Our starting design was a helical minibinder of 85 residues, set against FlgB, a flagellar basal body rod protein from Sulfobacillus.

Target: MDLFNNLTDTVIVTTLNLSRQQELYIANNLANYDTPGYKAQSLSFQSQLQAALNQGPQAVAQVTGTVTTLPGAIFNNGNSVDLTAQMASLAKAQLLYETAVQAFNAKVTAIKTVTEEKPQ

Starting design: PREEIIERLEEVLEQIKNGEGDPQELFFGVMSEFPNDDLDQALVKFLVSDELLDVLDEVPGYDDHDEAMTKILIVMVKFIIKELQ

Backbone model:
């Protein structure tokens, strides 16, 4: 029995999963920052998720994001600015994940309160 | 309860800005006290918002992870208050 808005729960869980995947792509870019021929990959999902909100929880649950492979013309030879940019991107992805964790914890707390008031 | 929720969030916002208490516990306290569909909807809207993306672009300039999360929580609470108004 669904006692709460499945859309809200689905958005939170989907954001958790996608932000974690986003971290993994950035971590792989960092591991290969000086690998010849390596093309950085990025995961973007916010516009898909915004659109899916209007279509309901099934659409939200199906959002997987878009992986974009950056062009191969790479200036990645020993430039600390490029490494700094990737580290900044990783920090952003980690904070996005943690923000989604906070939303999850807030929602779990709200669900627990209502469930205890309506034993079933 | 929307007006009451807004009042409590405004109190929490000032406490967070002043370093009074744990920002996460303060926010969760409001969520726990006021289970509310409009509050849930505002939270979800923040997660996909340009406001979240904008603050995420600013926070890598901070050396302190707790400072960065506090800034994000401040932006989140402000966003939710605006959505409830």
């Amino acid at each position: 029995m669904d006692l709460f808005n499945n859309l809200t729960d689905t958005v939170i869980v989907t954001t958790l999963n996608l932000s974690r995947q986003q971290e993994l792509y950035i971590a792989n870019n960092l591991a290969n920052y000086d690998t010849p021929g390596y093309k950085a990959q990025s995961l973007s999902f916010q516009s898909q998720l915004q659109a899916a909100l209007n279509q309901g929880p099934q659409a939200v649950a199906q959002v997987t994001g878009t992986v974009t492979t950056l062009p191969g013309a790479i200036f990645n030879n020993g430039n600390s600015v490029d490494l700094t940019a990737q580290m900044a991107s990783l920090a952003k992805a980690q904070l996005l994940y943690e923000t989604a964790v906070q939303a999850f914890n807030a929602k779990v707390t709200a669900i627990k309160t209502v469930t205890e008031e309506k034993p079933q | 309860p929307r007006e009451e929720i807004i009042e409590r969030l405004e109190e929490v916002l000032e406490q967070i800005k002043n370093g009074e208490g744990d920002p996460q516990e303060l926010f969760f306290g409001v969520m726990s006290e006021f289970p509310n569909d409009d509050l849930d909807q505002a939270l979800v809207k923040f997660l996909v918002s340009d406001e979240l993306l904008d603050v995420l672009d600013e926070v890598p300039g901070y050396d302190d992870h707790d400072e960065a999360m506090t800034k994000i929580l401040i932006v989140m609470v402000k966003f939710i208050i605006k959505e409830l108004q």

All structures and binding changes here were predicted by computation, not observed in experiments.

Let's see how the binder sat. Its helix 2 lay along target Q102 to T109. Helix 3 placed L47 against target I12, T99 and A103, while helices 4 and 5 gathered around target L95 and L96. Salt bridges joined binder D40 to target K107 and binder D57 to target K92. Each variant was compared with the parent sequence, meaning the best design so far, and replacements were carried forward only if the variant came out ahead.

## Variant 1: S32A

S32A, in helix 2, left predicted affinity about the same. Alanine rested against target T109 just as serine had, which suggested that the hydroxyl contributed little.

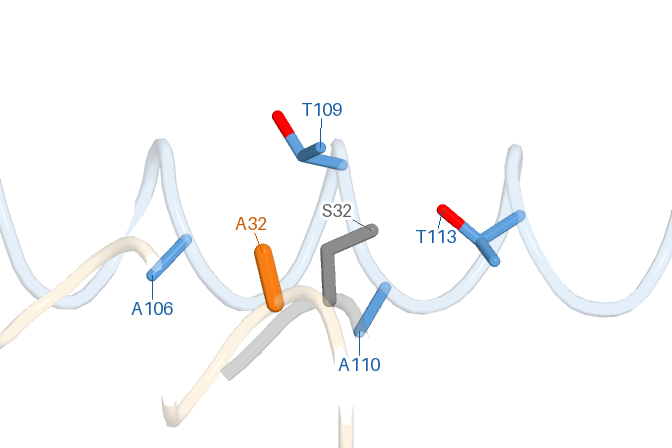
S32A, with the old side chain in gray, the new in orange, and target A106, T109, A110 and T113 in blue. In every panel, a dashed line is a polar contact in that particular model; some don't hold up in repeat predictions, and the text doesn't count them.

## Variant 2: L56E

L56E, in helix 4, was predicted to weaken binding. Leucine had covered target L95 and L96, whereas glutamate made no lasting contact. Its carboxylate was probably a poor partner for that hydrophobic surface.

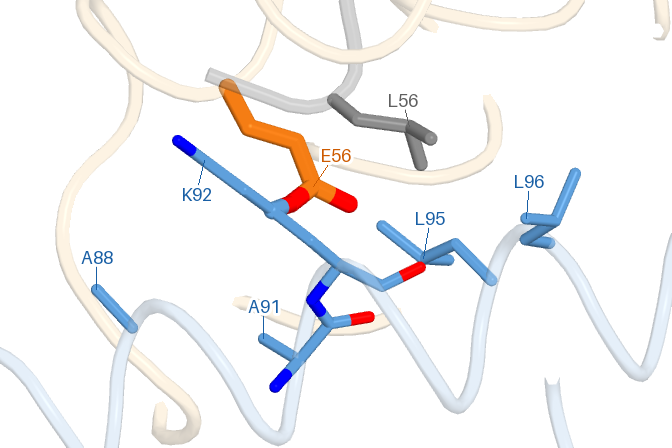
L56E beside target K92, L95 and L96.

## Variant 3: V48Y

V48Y, in helix 3, came out behind in the prediction. Valine had fitted against target L49 and Q50, with a backbone hydrogen bond to Q50. Tyrosine gave these up and reached target V11 and L53 instead, perhaps because its ring was too large for the original space.

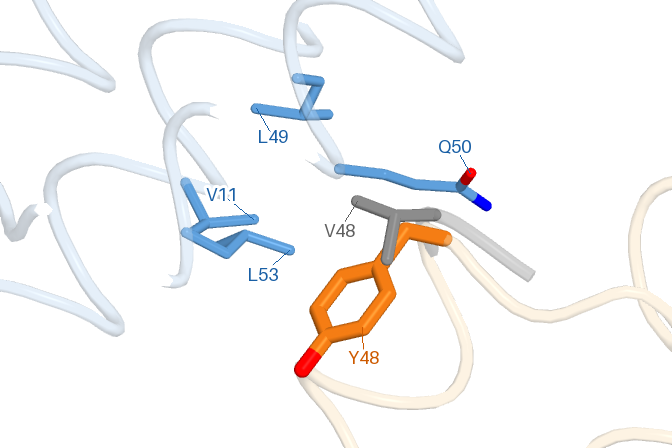
V48Y among target V11, L49, Q50 and L53.

## Variant 4: L47N/M69G

With L47N/M69G, the modelled interaction got much weaker. Binder L47 had met target I12, T99 and A103, and binder M69 had met target L95 and E98; now the binder could not be placed reliably. Losing hydrophobic bulk was a likely cause, though neither replacement could be blamed individually.

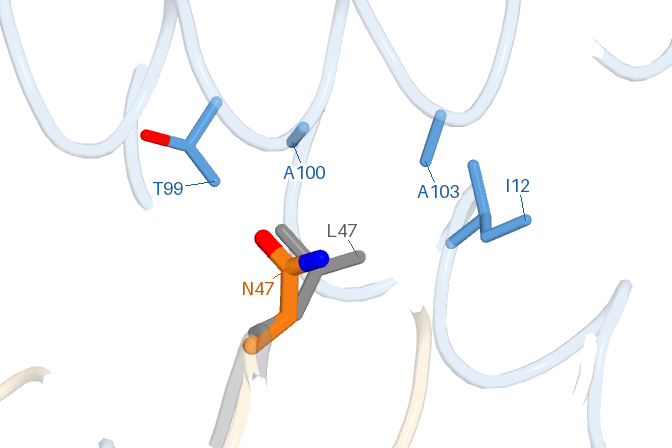
L47N with target I12, T99, A100 and A103.

## Variant 5: S32N

S32N made no real difference to predicted binding. Asparagine kept the contact with target T109, as alanine had, so this spot seemed tolerant of small side chains, polar or not.

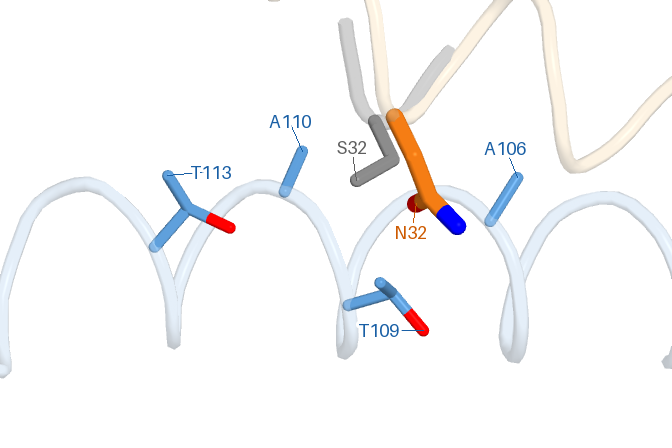
S32N near target T109 and T113.

## Variant 6: F28E

Predicted affinity increased with F28E, in helix 2. Phenylalanine had leaned on target Q102, N105 and A106. Glutamate met target N105, A106 and T109, and neighbouring binder F27 also settled against A106. This largely polar patch may have suited a flexible, polar side chain better than a ring. F28E entered the parent sequence.

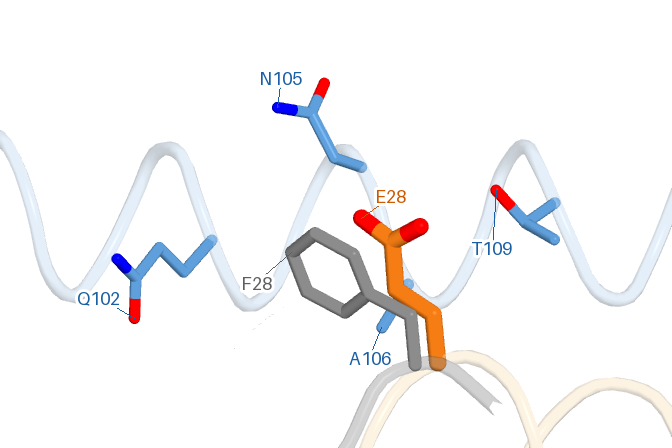
F28E facing target Q102, N105, A106 and T109.

## Variant 7: L53Y

L53Y, in helix 4, was predicted to strengthen binding and was kept. Tyrosine preserved leucine's contact with target Q46 and extended to target L96, while binder S49 and D50 gained hydrogen bonds to Q46. The longer aromatic side chain plausibly bridged the two target segments and helped seat its neighbours.

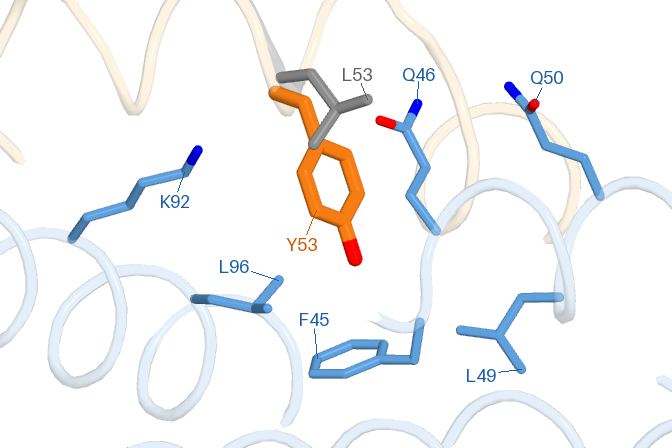
L53Y with target F45, Q46 and L96.

## Variant 8: Q41L/V44G

Q41L/V44G, both in helix 3, came out ahead in the prediction and joined the parent sequence. Glutamine had made no stable contact, and leucine only grazed target L7 and T8. Valine had sat against target T8, V11 and L53, while glycine merely brushed T8 and V11.

Notice, though, that binder D40 gained hydrogen bonds to target T8. Removing valine may have let the helix approach more closely, offsetting glycine's usual cost in a helix, but neither replacement was tested alone.

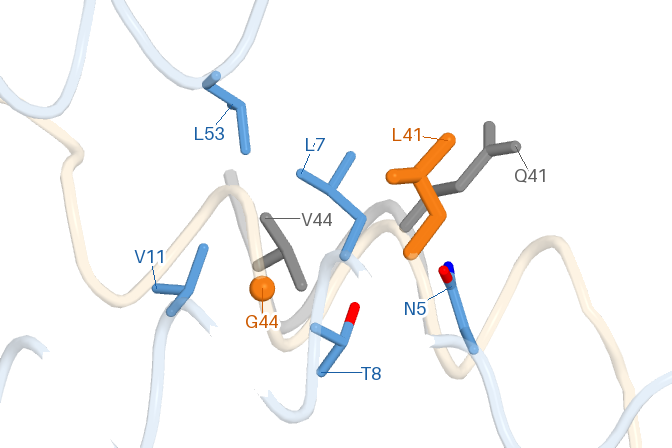
Q41L/V44G opposite target L7, T8, V11 and L53.

## Variant 9: I72V

I72V, in helix 5, came out level in the prediction. The shorter side chain lost target L95 but retained target T99. Other binder residues around L95 may have made the loss affordable.

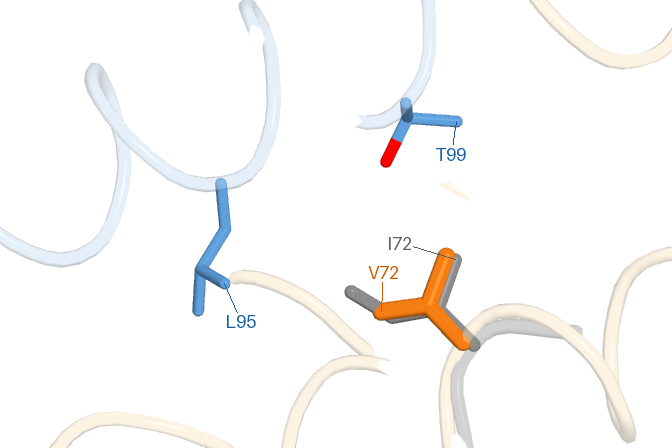
I72V beside target L95 and T99.

## Variant 10: D40E

With D40E, in helix 3, predicted affinity held steady. Glutamate kept the salt bridge to target K107 and the backbone hydrogen bond to target T8, but lost aspartate's other contacts with T8. Charge apparently mattered more than exact length.

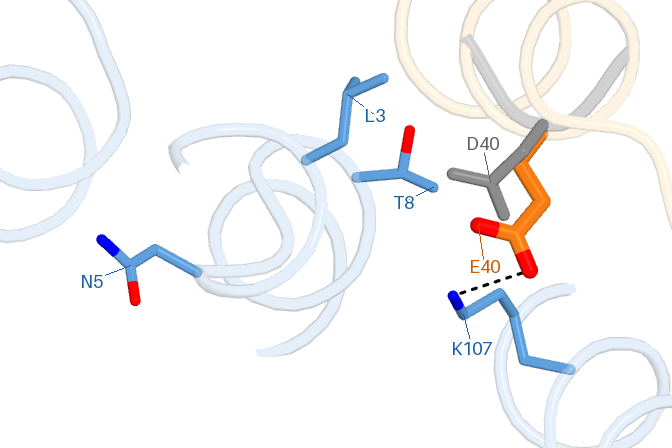
D40E with target T8 and K107.

## Variant 11: Q24Y

Q24Y, in helix 2, left the modelled interaction essentially unchanged. Tyrosine still lay against target Q102, without glutamine's hydrogen bond to its backbone. Contacts gained and lost elsewhere may have evened the balance.

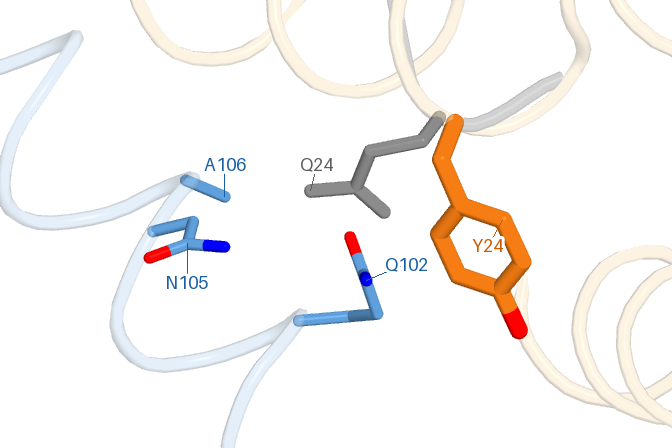
Q24Y near target Q102, N105 and A106.

## Variant 12: L41W/L47W

Predicted affinity decreased with L41W/L47W. Binder W41 engaged target L7 and L53, where leucine had only skimmed the surface. Binder W47 retained leucine's partners, target V11, I12, T99 and A103, and added L96 and A100.

So why didn't the extra contact help? Binder E28 lost its hydrogen bond to target T109, and binder L43 left target A103, hinting that the bulky rings disturbed the wider fit. Their separate effects remained unknown.

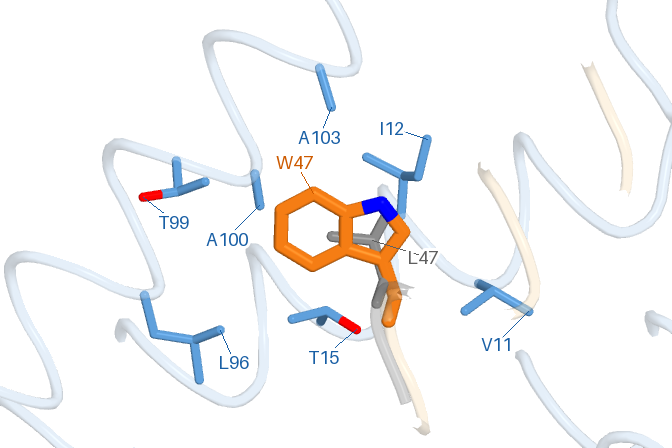
L47W among target V11, I12, L96, T99, A100 and A103.

## Variant 13: Y53F/L73H

Y53F/L73H roughly tied with the parent sequence in the prediction. Phenylalanine kept target Q46 and L96 and added F45. In helix 5, histidine hydrogen-bonded to target Q102, which leucine had scarcely reached, but binder M69 lost its contact there, possibly cancelling any gain.

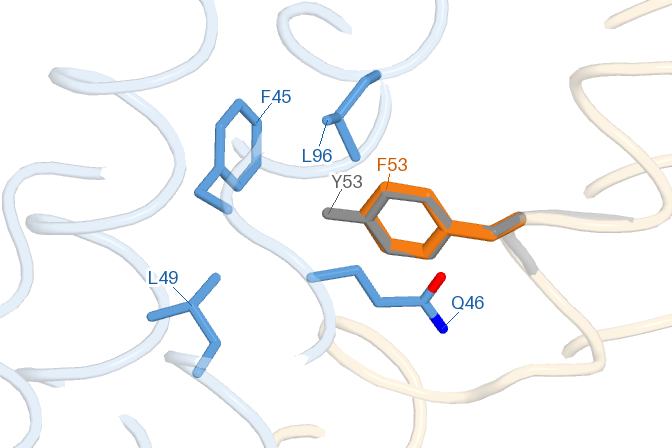
Y53F beside target F45, Q46, L49 and L96.

## Variant 14: S32A

S32A, now on the updated parent sequence, again had little effect on predicted binding. Serine by this stage lay against target T113, and alanine did likewise, so the hydroxyl still looked dispensable.

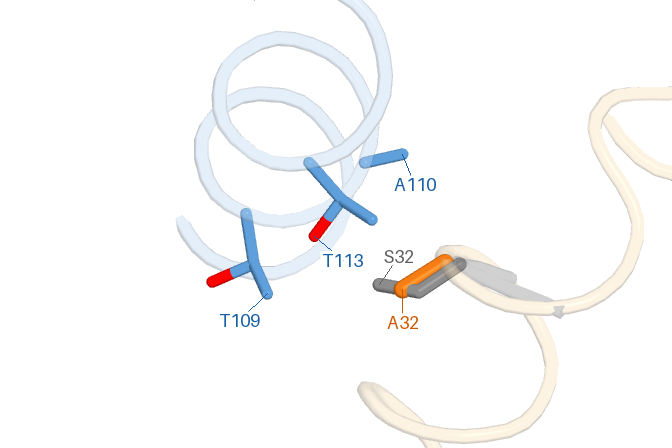
S32A facing target T109, A110 and T113.

## Variant 15: N36S/Y53F

The modelled interaction stayed about as strong with N36S/Y53F. Binder position 36, in a loop, had no persistent target partner before or after. Phenylalanine again met target F45, Q46 and L96, suggesting that the ring was the useful part of tyrosine.

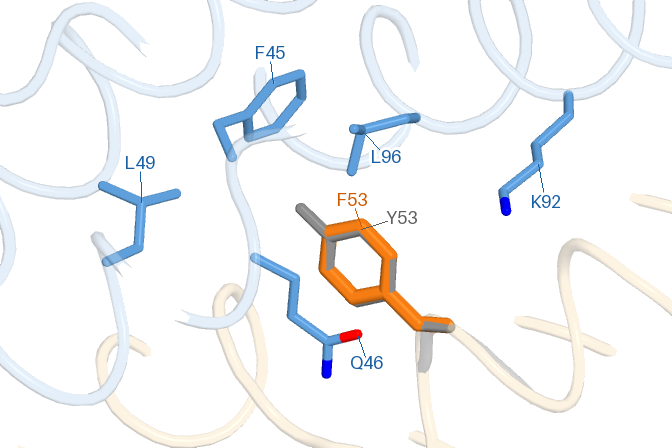
Y53F with target F45, Q46, K92 and L96.

## Variant 16: D37E/K45S

D37E/K45S, in helix 3, hardly moved predicted affinity. Neither acid at binder position 37 held a contact, and both lysine and serine only brushed target L53. These positions were probably too peripheral to matter much.

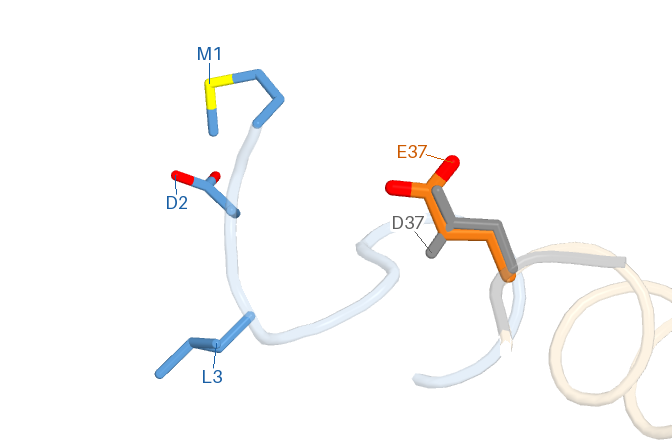
D37E with target M1, D2 and L3.

## Variant 17: L56K

L56K was predicted to leave binding about the same. Lysine kept target L96 but lost L95, and the salt bridge from binder D57 to target K92 disappeared. Meanwhile, binder L52 and Y53 gained target L96 and F45, respectively. Those gains, and lysine's longer hydrocarbon stem, may explain why it was tolerated where glutamate was not.

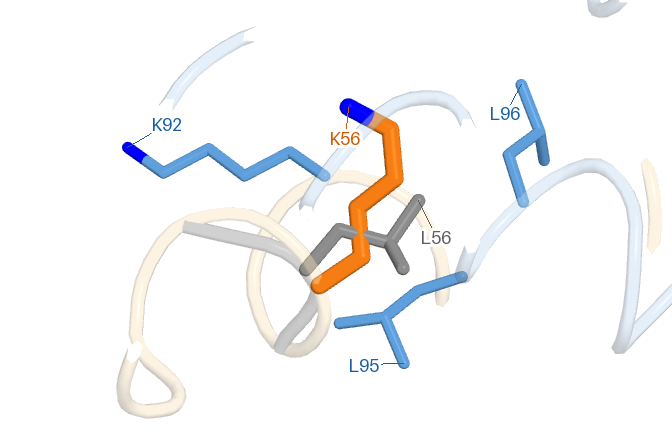
L56K beside target K92, L95 and L96.

## The overall design and its lessons

The best design carried F28E/Q41L/V44G/L53Y and came out far ahead of the start in the prediction.

Final design: PREEIIERLEEVLEQIKNGEGDPQELFEGVMSEFPNDDLDLALGKFLVSDELYDVLDEVPGYDDHDEAMTKILIVMVKFIIKELQ

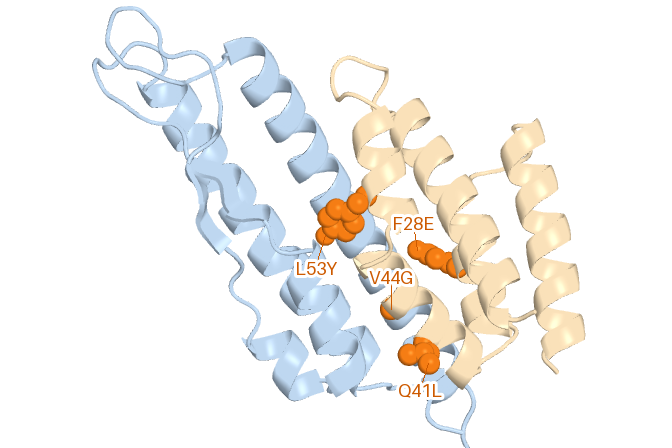
The final complex, with the target pale blue, the binder pale orange and the side chains changed from the start as orange spheres.

So what did this target want? The predictions favored a hydrophobic centre, with binder L43, L47, L52, L56, M69 and I72 covering target V11, I12, L95, L96, T99 and A103. Beside it, they favored a compact valine at binder position 48 and an aromatic ring at 53, spanning target Q46 and L96. Toward the edges, they favored glutamate over phenylalanine at binder position 28, an acid at 40 facing target K107, and binder L41 and G44 taken together. Binder positions 24, 32 and 72 tolerated the replacements tried.

The things to avoid in the binder, according to the predictions, were glutamate at 56, tyrosine at 48, paired tryptophans at 41 and 47 and, above all, losing the hydrophobic side chains at 47 and 69 together.